# Mutating a minibinder against a Ramlibacter spore coat protein U domain

The target was the spore coat protein U domain-containing protein from Ramlibacter sp., possibly a single domain of it.

Target sequence: MTRLKFTRIASVAAAAALACSFASADTGSMAVSANVVGTCKLVSVPPLPFGTLDQVIAPAVDPTAVNVTYRCTKNTAPATFTVGASNTGTFIGLLANITTPGDTIAYTITWTAPTTGGSGLGTGITAVNVPLSGHMLGASYQNVTAGSYAQAVAVVITP

Starting binder: DNPESRDKYNALRELISELLREAIRQGNEENVRLLTRMLRRLRRIKASLSRAELNRAIQRLVADYARASARRARRQARRRRARRRRQQ

Every structure and effect reported here came from a computed prediction of the interface, not from measurement.

## Round 1: I16W and Q76F

If tested, I16W with Q76F was expected to come out far behind the starting design, which remained the template. Binder I16, in helix 1, had only grazed target I92, while Q76, in helix 3, had hydrogen-bonded to target N87. The variant could not be placed reliably on the target. Either large ring may have disturbed the fit, but their effects could not be separated.

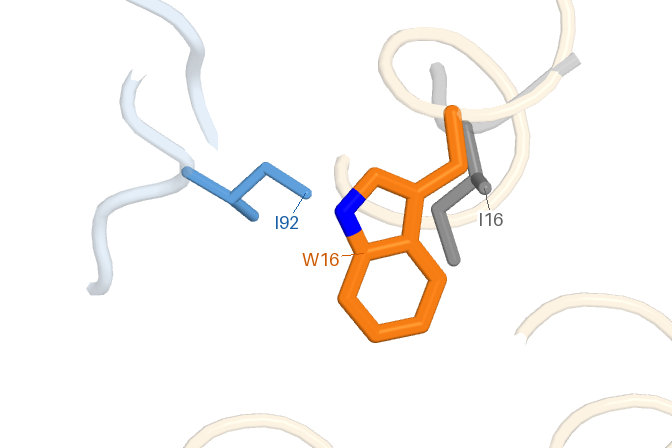
I16W near target I92, with the variant laid onto the earlier pose, the old side chain gray, the new one orange and the target residue blue. Throughout, dashed lines are the polar contacts of just the one model drawn; the text follows the consensus of the predictions, so the two can differ.

## Round 2: N31Y

The N31Y change seemed to hurt predicted binding and was dropped. In binder helix 2, asparagine had rested against target T88 and hydrogen-bonded to target T90. Tyrosine kept both interactions and added packing against T90. However, binder N28 and Y65 lost their hydrogen bonds to target T88, which may have outweighed gains elsewhere, including a salt bridge from binder K8 to target D103.

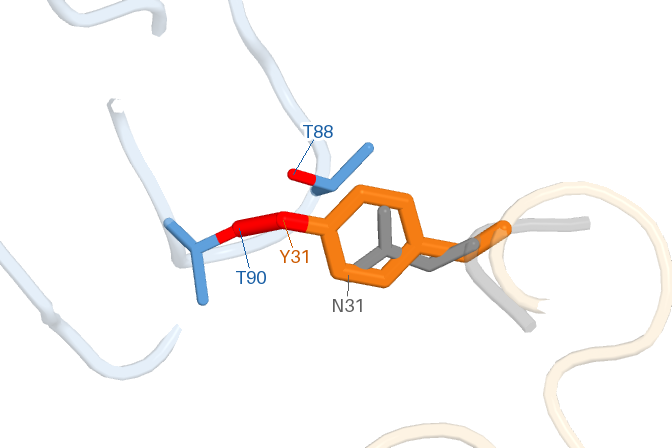
N31Y beside target T88 and T90.

## Round 3: R81L

The R81L variant kept about the same predicted affinity, and the template was unchanged. Binder R81, late in helix 3, had only brushed target T158 and P159, and leucine made no consistent contact. The position probably contributed too little for its charge to matter.

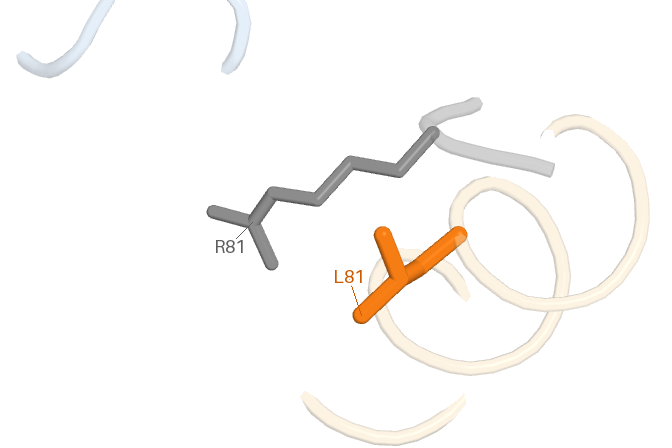
R81L, with the old binder laid onto the new pose and no target residue near enough to draw.

## Round 4: L19A

With L19A, the modelled complex seemed more tightly bound, and this variant became the template. Binder L19, in helix 1, had lain against target strand residues T90, I92 and T108, whereas alanine scarcely reached T90. Binder Y65 gained a hydrogen bond to the target T90 backbone, while binder R80 lost one to the target A79 backbone. Removing bulk may have let the helices settle better against the strands, even at the cost of direct packing.

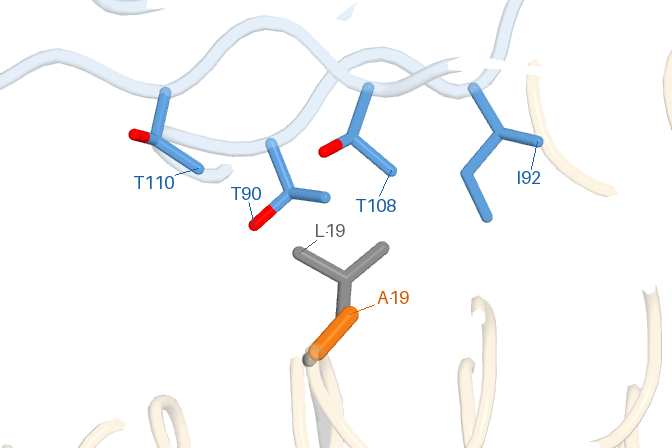
L19A among target T90, I92, T108 and T110.

## Round 5: L34Y

Tried L34Y; binding to the target dropped, per the model, and leucine stayed. Binder L34, in helix 2, had made only glancing contact with target T88, and tyrosine packed against that loop residue more fully. Binder L15 gained contact with target H135, but binder S69 lost its contact with target S86. The larger ring may have bought local packing by shifting the binder unfavorably.

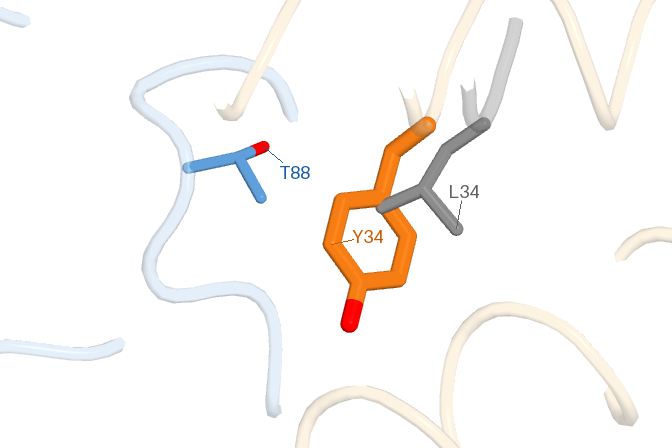
L34Y next to target T88.

## Round 6: R51E and Y65W

R51E with Y65W on the target: a probable wash in the prediction, so neither was kept. In binder helix 3, R51E replaced a salt bridge to target D103 with a like charge close to it. Binder Y65 had hydrogen-bonded to target T88 and the T90 backbone and leaned on I92; tryptophan instead spread across target S86, F91 and I92. That broader packing, or a new salt bridge from binder K8 to target D103, may have offset the repulsion.

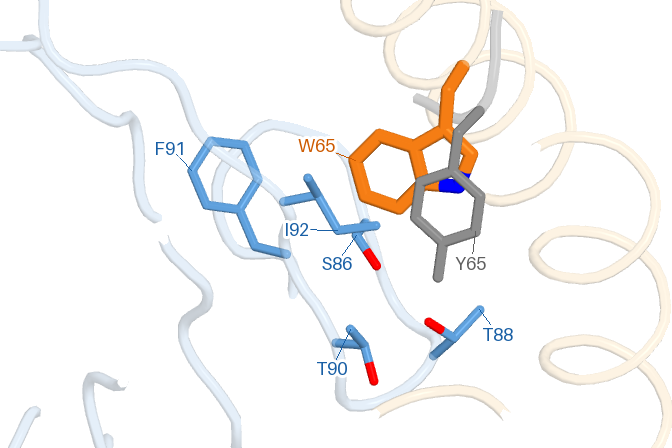
Y65W with target S86, T88, T90, F91 and I92.

## Round 7: D7N and Q76N

If tested, D7N with Q76N was expected to finish about level with the template, which was retained. Binder D7, in helix 1, had hydrogen-bonded to target N143, which the new asparagine hardly reached. Shortening binder Q76 removed its hydrogen bond to target N87. Both bonds to target loops appeared dispensable, perhaps because water can readily replace such polar partners.

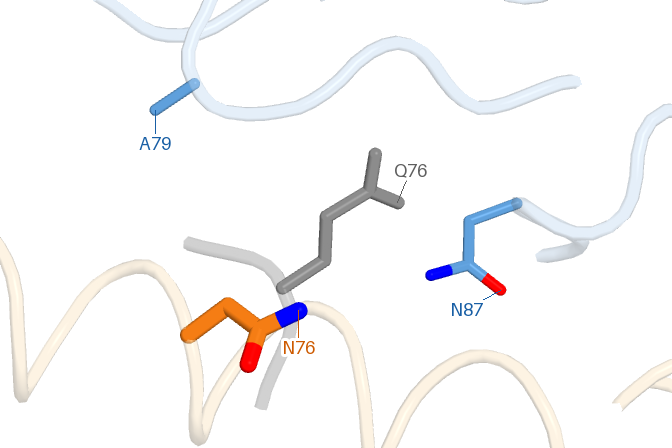
Q76N near target A79 and N87.

## Round 8: E14D and L15P

The E14D and L15P changes together seemed to hurt predicted binding badly and were discarded. In binder helix 1, L15 had nestled against target A106, Y107, T108 and L137, but proline reached only L137. The shorter aspartate at binder position 14 also largely withdrew from target L137. Lost nonpolar packing and proline's tendency to disrupt helices were plausible causes, though neither mutation was tried alone.

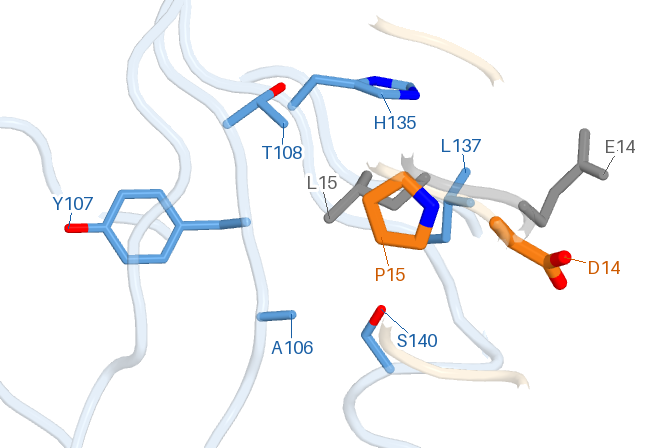
L15P and E14D with target A106, Y107, T108, H135, L137 and S140.

## Round 9: Q59S

The Q59S variant roughly held its computed affinity and was not carried forward. In the template, binder Q59 in helix 3 only skimmed target L94 and T104, and serine still skimmed L94. The longer side chain apparently had little to lose.

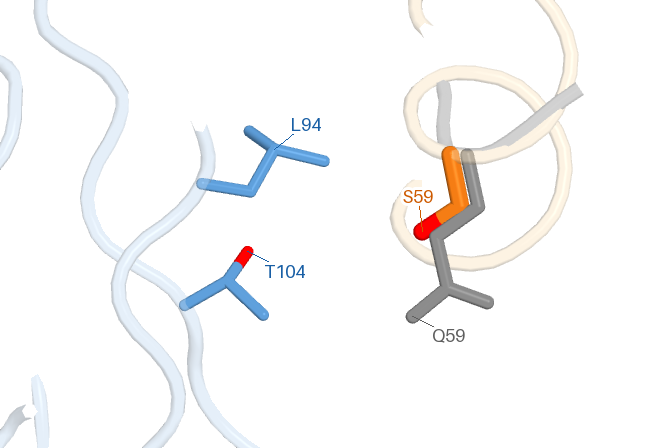
Q59S beside target L94 and T104.

## Round 10: L15F

With L15F, the predicted complex seemed far more loosely bound, so the template kept leucine. Binder L15 had fitted against target A106, Y107, T108 and L137, but the phenylalanine variant found no dependable binding position. Since both side chains are hydrophobic, the patch probably selected for size and shape. That reading also fitted the proline variant, which had covered less of it.

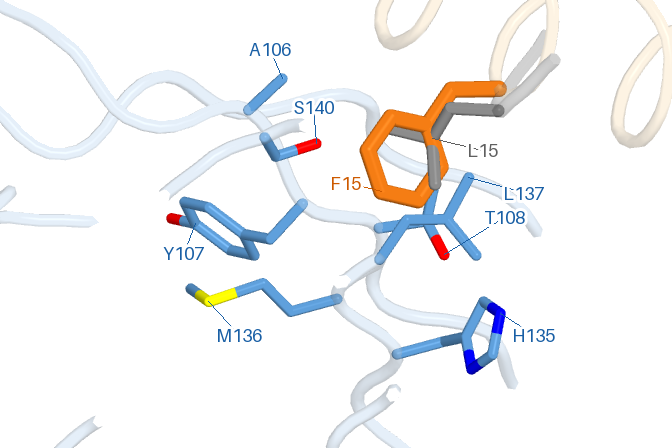
L15F with nearby target residues, including A106, Y107, T108 and L137.

## Round 11: N31Y

Tried N31Y again, now alongside A19; modelled binding rose, and the variant became the template. Binder Y31 kept the packing against target T88 and hydrogen-bonded to the backbone of target T90, where asparagine had bonded to the side chain. Binder E4 gained contact with target N143, binder I16 with target I92, and binder K8 formed a salt bridge with target D103. Binder N28 and Y65 again lost their bonds to target T88, so those losses alone could not explain round 2.

Only L19A distinguished the two backgrounds. The smaller residue may have left room for tyrosine to sit differently, suggesting that a rejected mutation can deserve another try once its surroundings change.

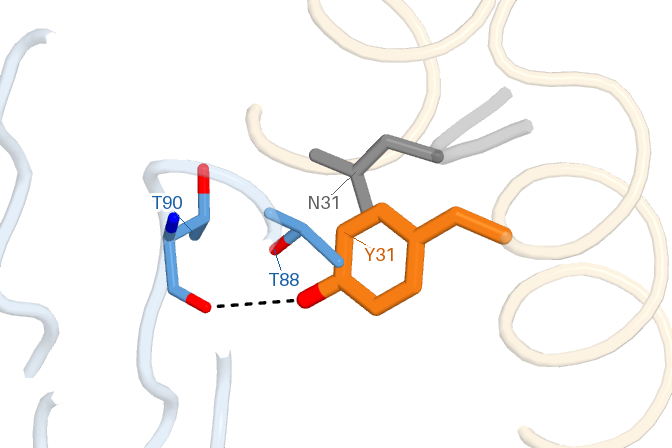
N31Y with target T88 and T90.

## Round 12: E4Q

E4Q on the target: probably no real change in predicted binding, and the template stood. Glutamate and glutamine, near the start of binder helix 1, both lay against target N143. They are similar in size, and this contact did not appear to need a charge.

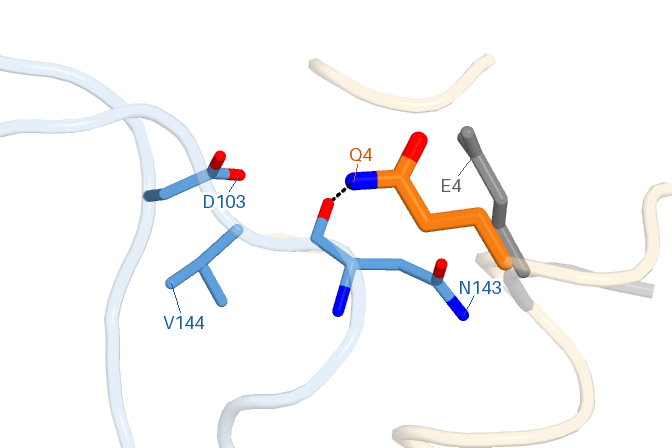
E4Q near target D103, N143 and V144.

## Round 13: L12N and A70V

If tested, L12N with A70V was expected to trail the template by a wide margin, and both were rejected. Binder L12, in helix 1, had lightly touched target I92 and A106, as had binder A70, in helix 3, target A85. No trustworthy arrangement of the new complex emerged, and those faint contacts did not explain why. Asparagine may have weakened the binder's own hydrophobic packing, but valine's poor helix-forming tendency could also have contributed.

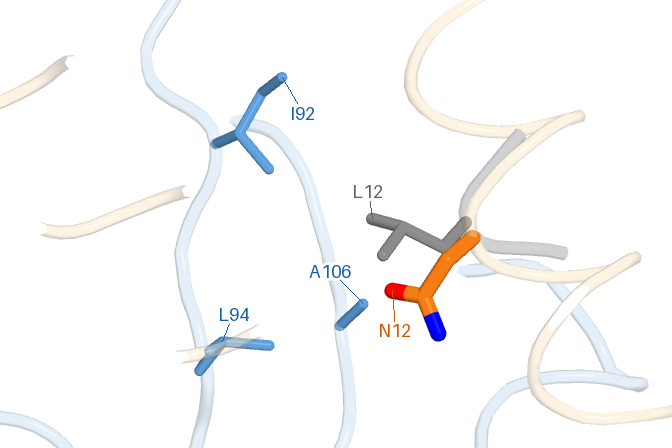
L12N near target I92, L94 and A106.

## Round 14: Y65F

The Y65F change seemed to weaken predicted binding, so tyrosine stayed. Binder Y65 had rested on target I92 and hydrogen-bonded to the backbone of target T90 and I92. Phenylalanine, lacking the hydroxyl, lost those bonds and most of the packing. The hydroxyl probably held the ring against the strand, whereas the larger tryptophan in round 6 may have compensated with extra surface.

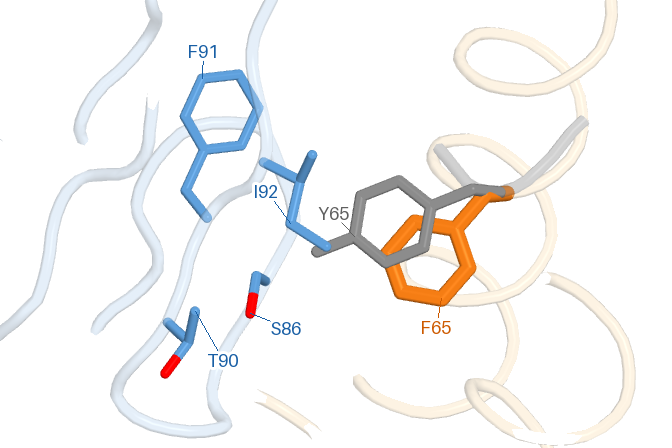
Y65F beside target S86, T90, F91 and I92.

## Round 15: R51Y and S69V

The variant carrying R51Y and S69V gained predicted affinity and became the template. Binder R51 had formed a salt bridge with target D103 and a hydrogen bond to the target N143 backbone; tyrosine instead lay against D103 and hydrogen-bonded to it. Further along helix 3, binder S69 had just reached target A85 and S86, and valine made firmer contact with S86.

Binder N55 also gained packing against target D103 and hydrogen bonds to target T104, although binder Y31 and Y65 gave up backbone bonds to target T90 and I92, respectively. Helix 3 may have seated more snugly, but neither mutation could be credited alone.

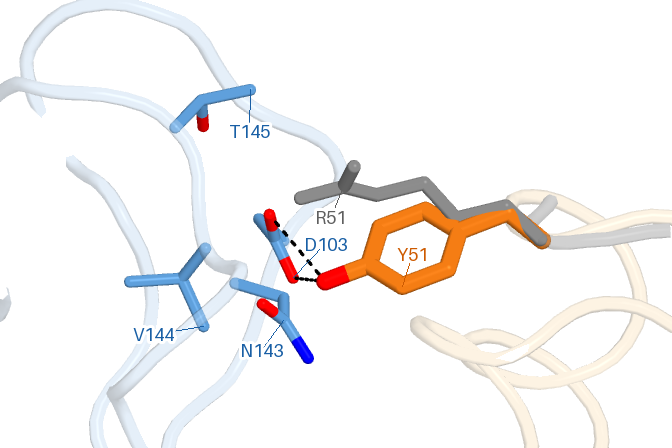
R51Y with target D103, N143, V144 and T145.

## Round 16: K8L

With K8L, the computed complex seemed much more loosely bound, and lysine was retained. Binder K8, in helix 1, had formed a salt bridge with target D103 and a hydrogen bond to the target T104 backbone. Leucine could make neither and merely brushed target A139 and S140. Hydrogen bonds from binder D7 to target N143 and binder Y51 to target D103 also disappeared. The lysine's charged amine probably anchored this polar region.

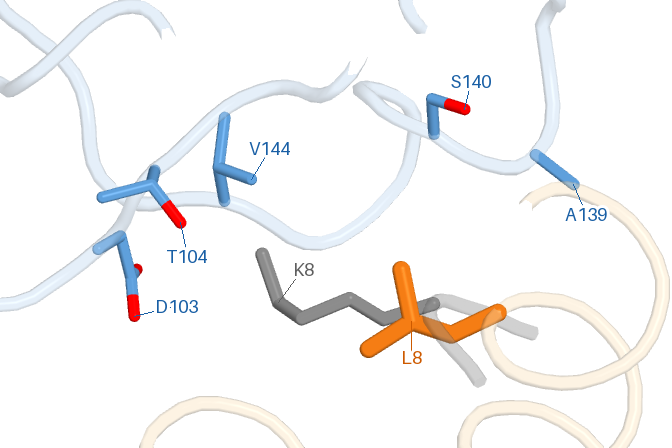
K8L among target D103, T104, A139, S140 and V144.

## Round 17: Y31S and N55E

Tried Y31S with N55E; predicted binding fell, and neither was adopted. Serine at binder position 31 lost most of the packing against target T88. In helix 3, binder N55 had hydrogen-bonded to target G102, D103 and T104. Glutamate kept bonds only to T104 and placed a negative charge beside D103. The missing ring, the loss of the amide's hydrogen-bond donor and charge repulsion could each have contributed.

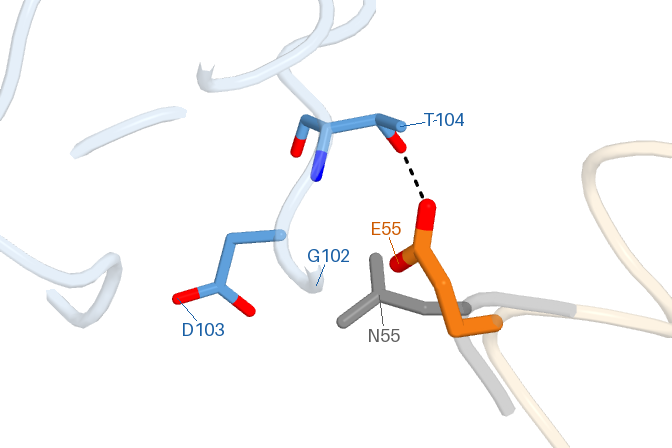
N55E beside target G102, D103 and T104.

## Round 18: R84E

R84E on the target: a probable wash by prediction, leaving the template as it was. Binder R84, near the end of helix 3, had leaned on target A79, whereas glutamate made no lasting contact. Tolerance of a charge reversal suggested that this position contributed little.

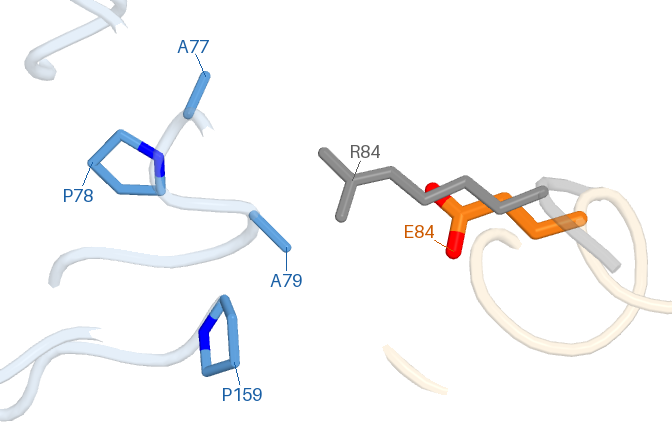
R84E near target A77, P78, A79 and P159.

## The final design

The best design was the round 15 template, carrying L19A, N31Y, R51Y and S69V. Its predicted binding was far better than that of the starting design, and its interface was modelled with confidence.

Final binder: DNPESRDKYNALRELISEALREAIRQGNEEYVRLLTRMLRRLRRIKASLSYAELNRAIQRLVADYARAVARRARRQARRRRARRRRQQ

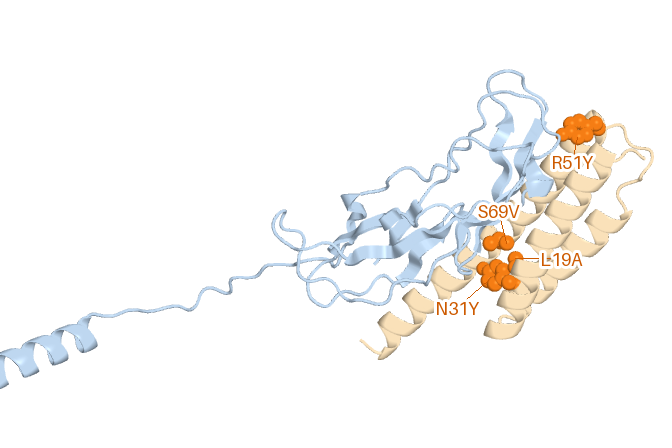
The whole final complex, with the target pale blue, the binder pale orange and the side chains changed from the start as orange spheres.

## What the predictions favored

On binder helix 1, the predictions favored leucine at position 15 against target A106, Y107, T108 and L137, and lysine at position 8 to engage target D103 and the T104 backbone. They preferred a small alanine at binder position 19, and only with it did tyrosine at position 31 help beside target T88.

On binder helix 3, they favored tyrosine over phenylalanine at position 65, against target I92. The best arrangement also had a neutral amide at binder position 55 bonding to target G102, D103 and T104, tyrosine at 51 against target D103, and valine at 69 against target S86, although that evidence came from paired mutations. Binder positions 4, 7, 59, 81 and 84 tolerated the substitutions tried.

The predictions argued against phenylalanine at binder position 15, a nonpolar replacement for K8 and tyrosine at 34. Proline at 15, tryptophan at 16, asparagine at 12 and glutamate at 55 were also suspect, though each appeared only in a pair. Overall, the modelled target favored closely sized side chains along its strands and hydrogen-bond donors around D103 and T104.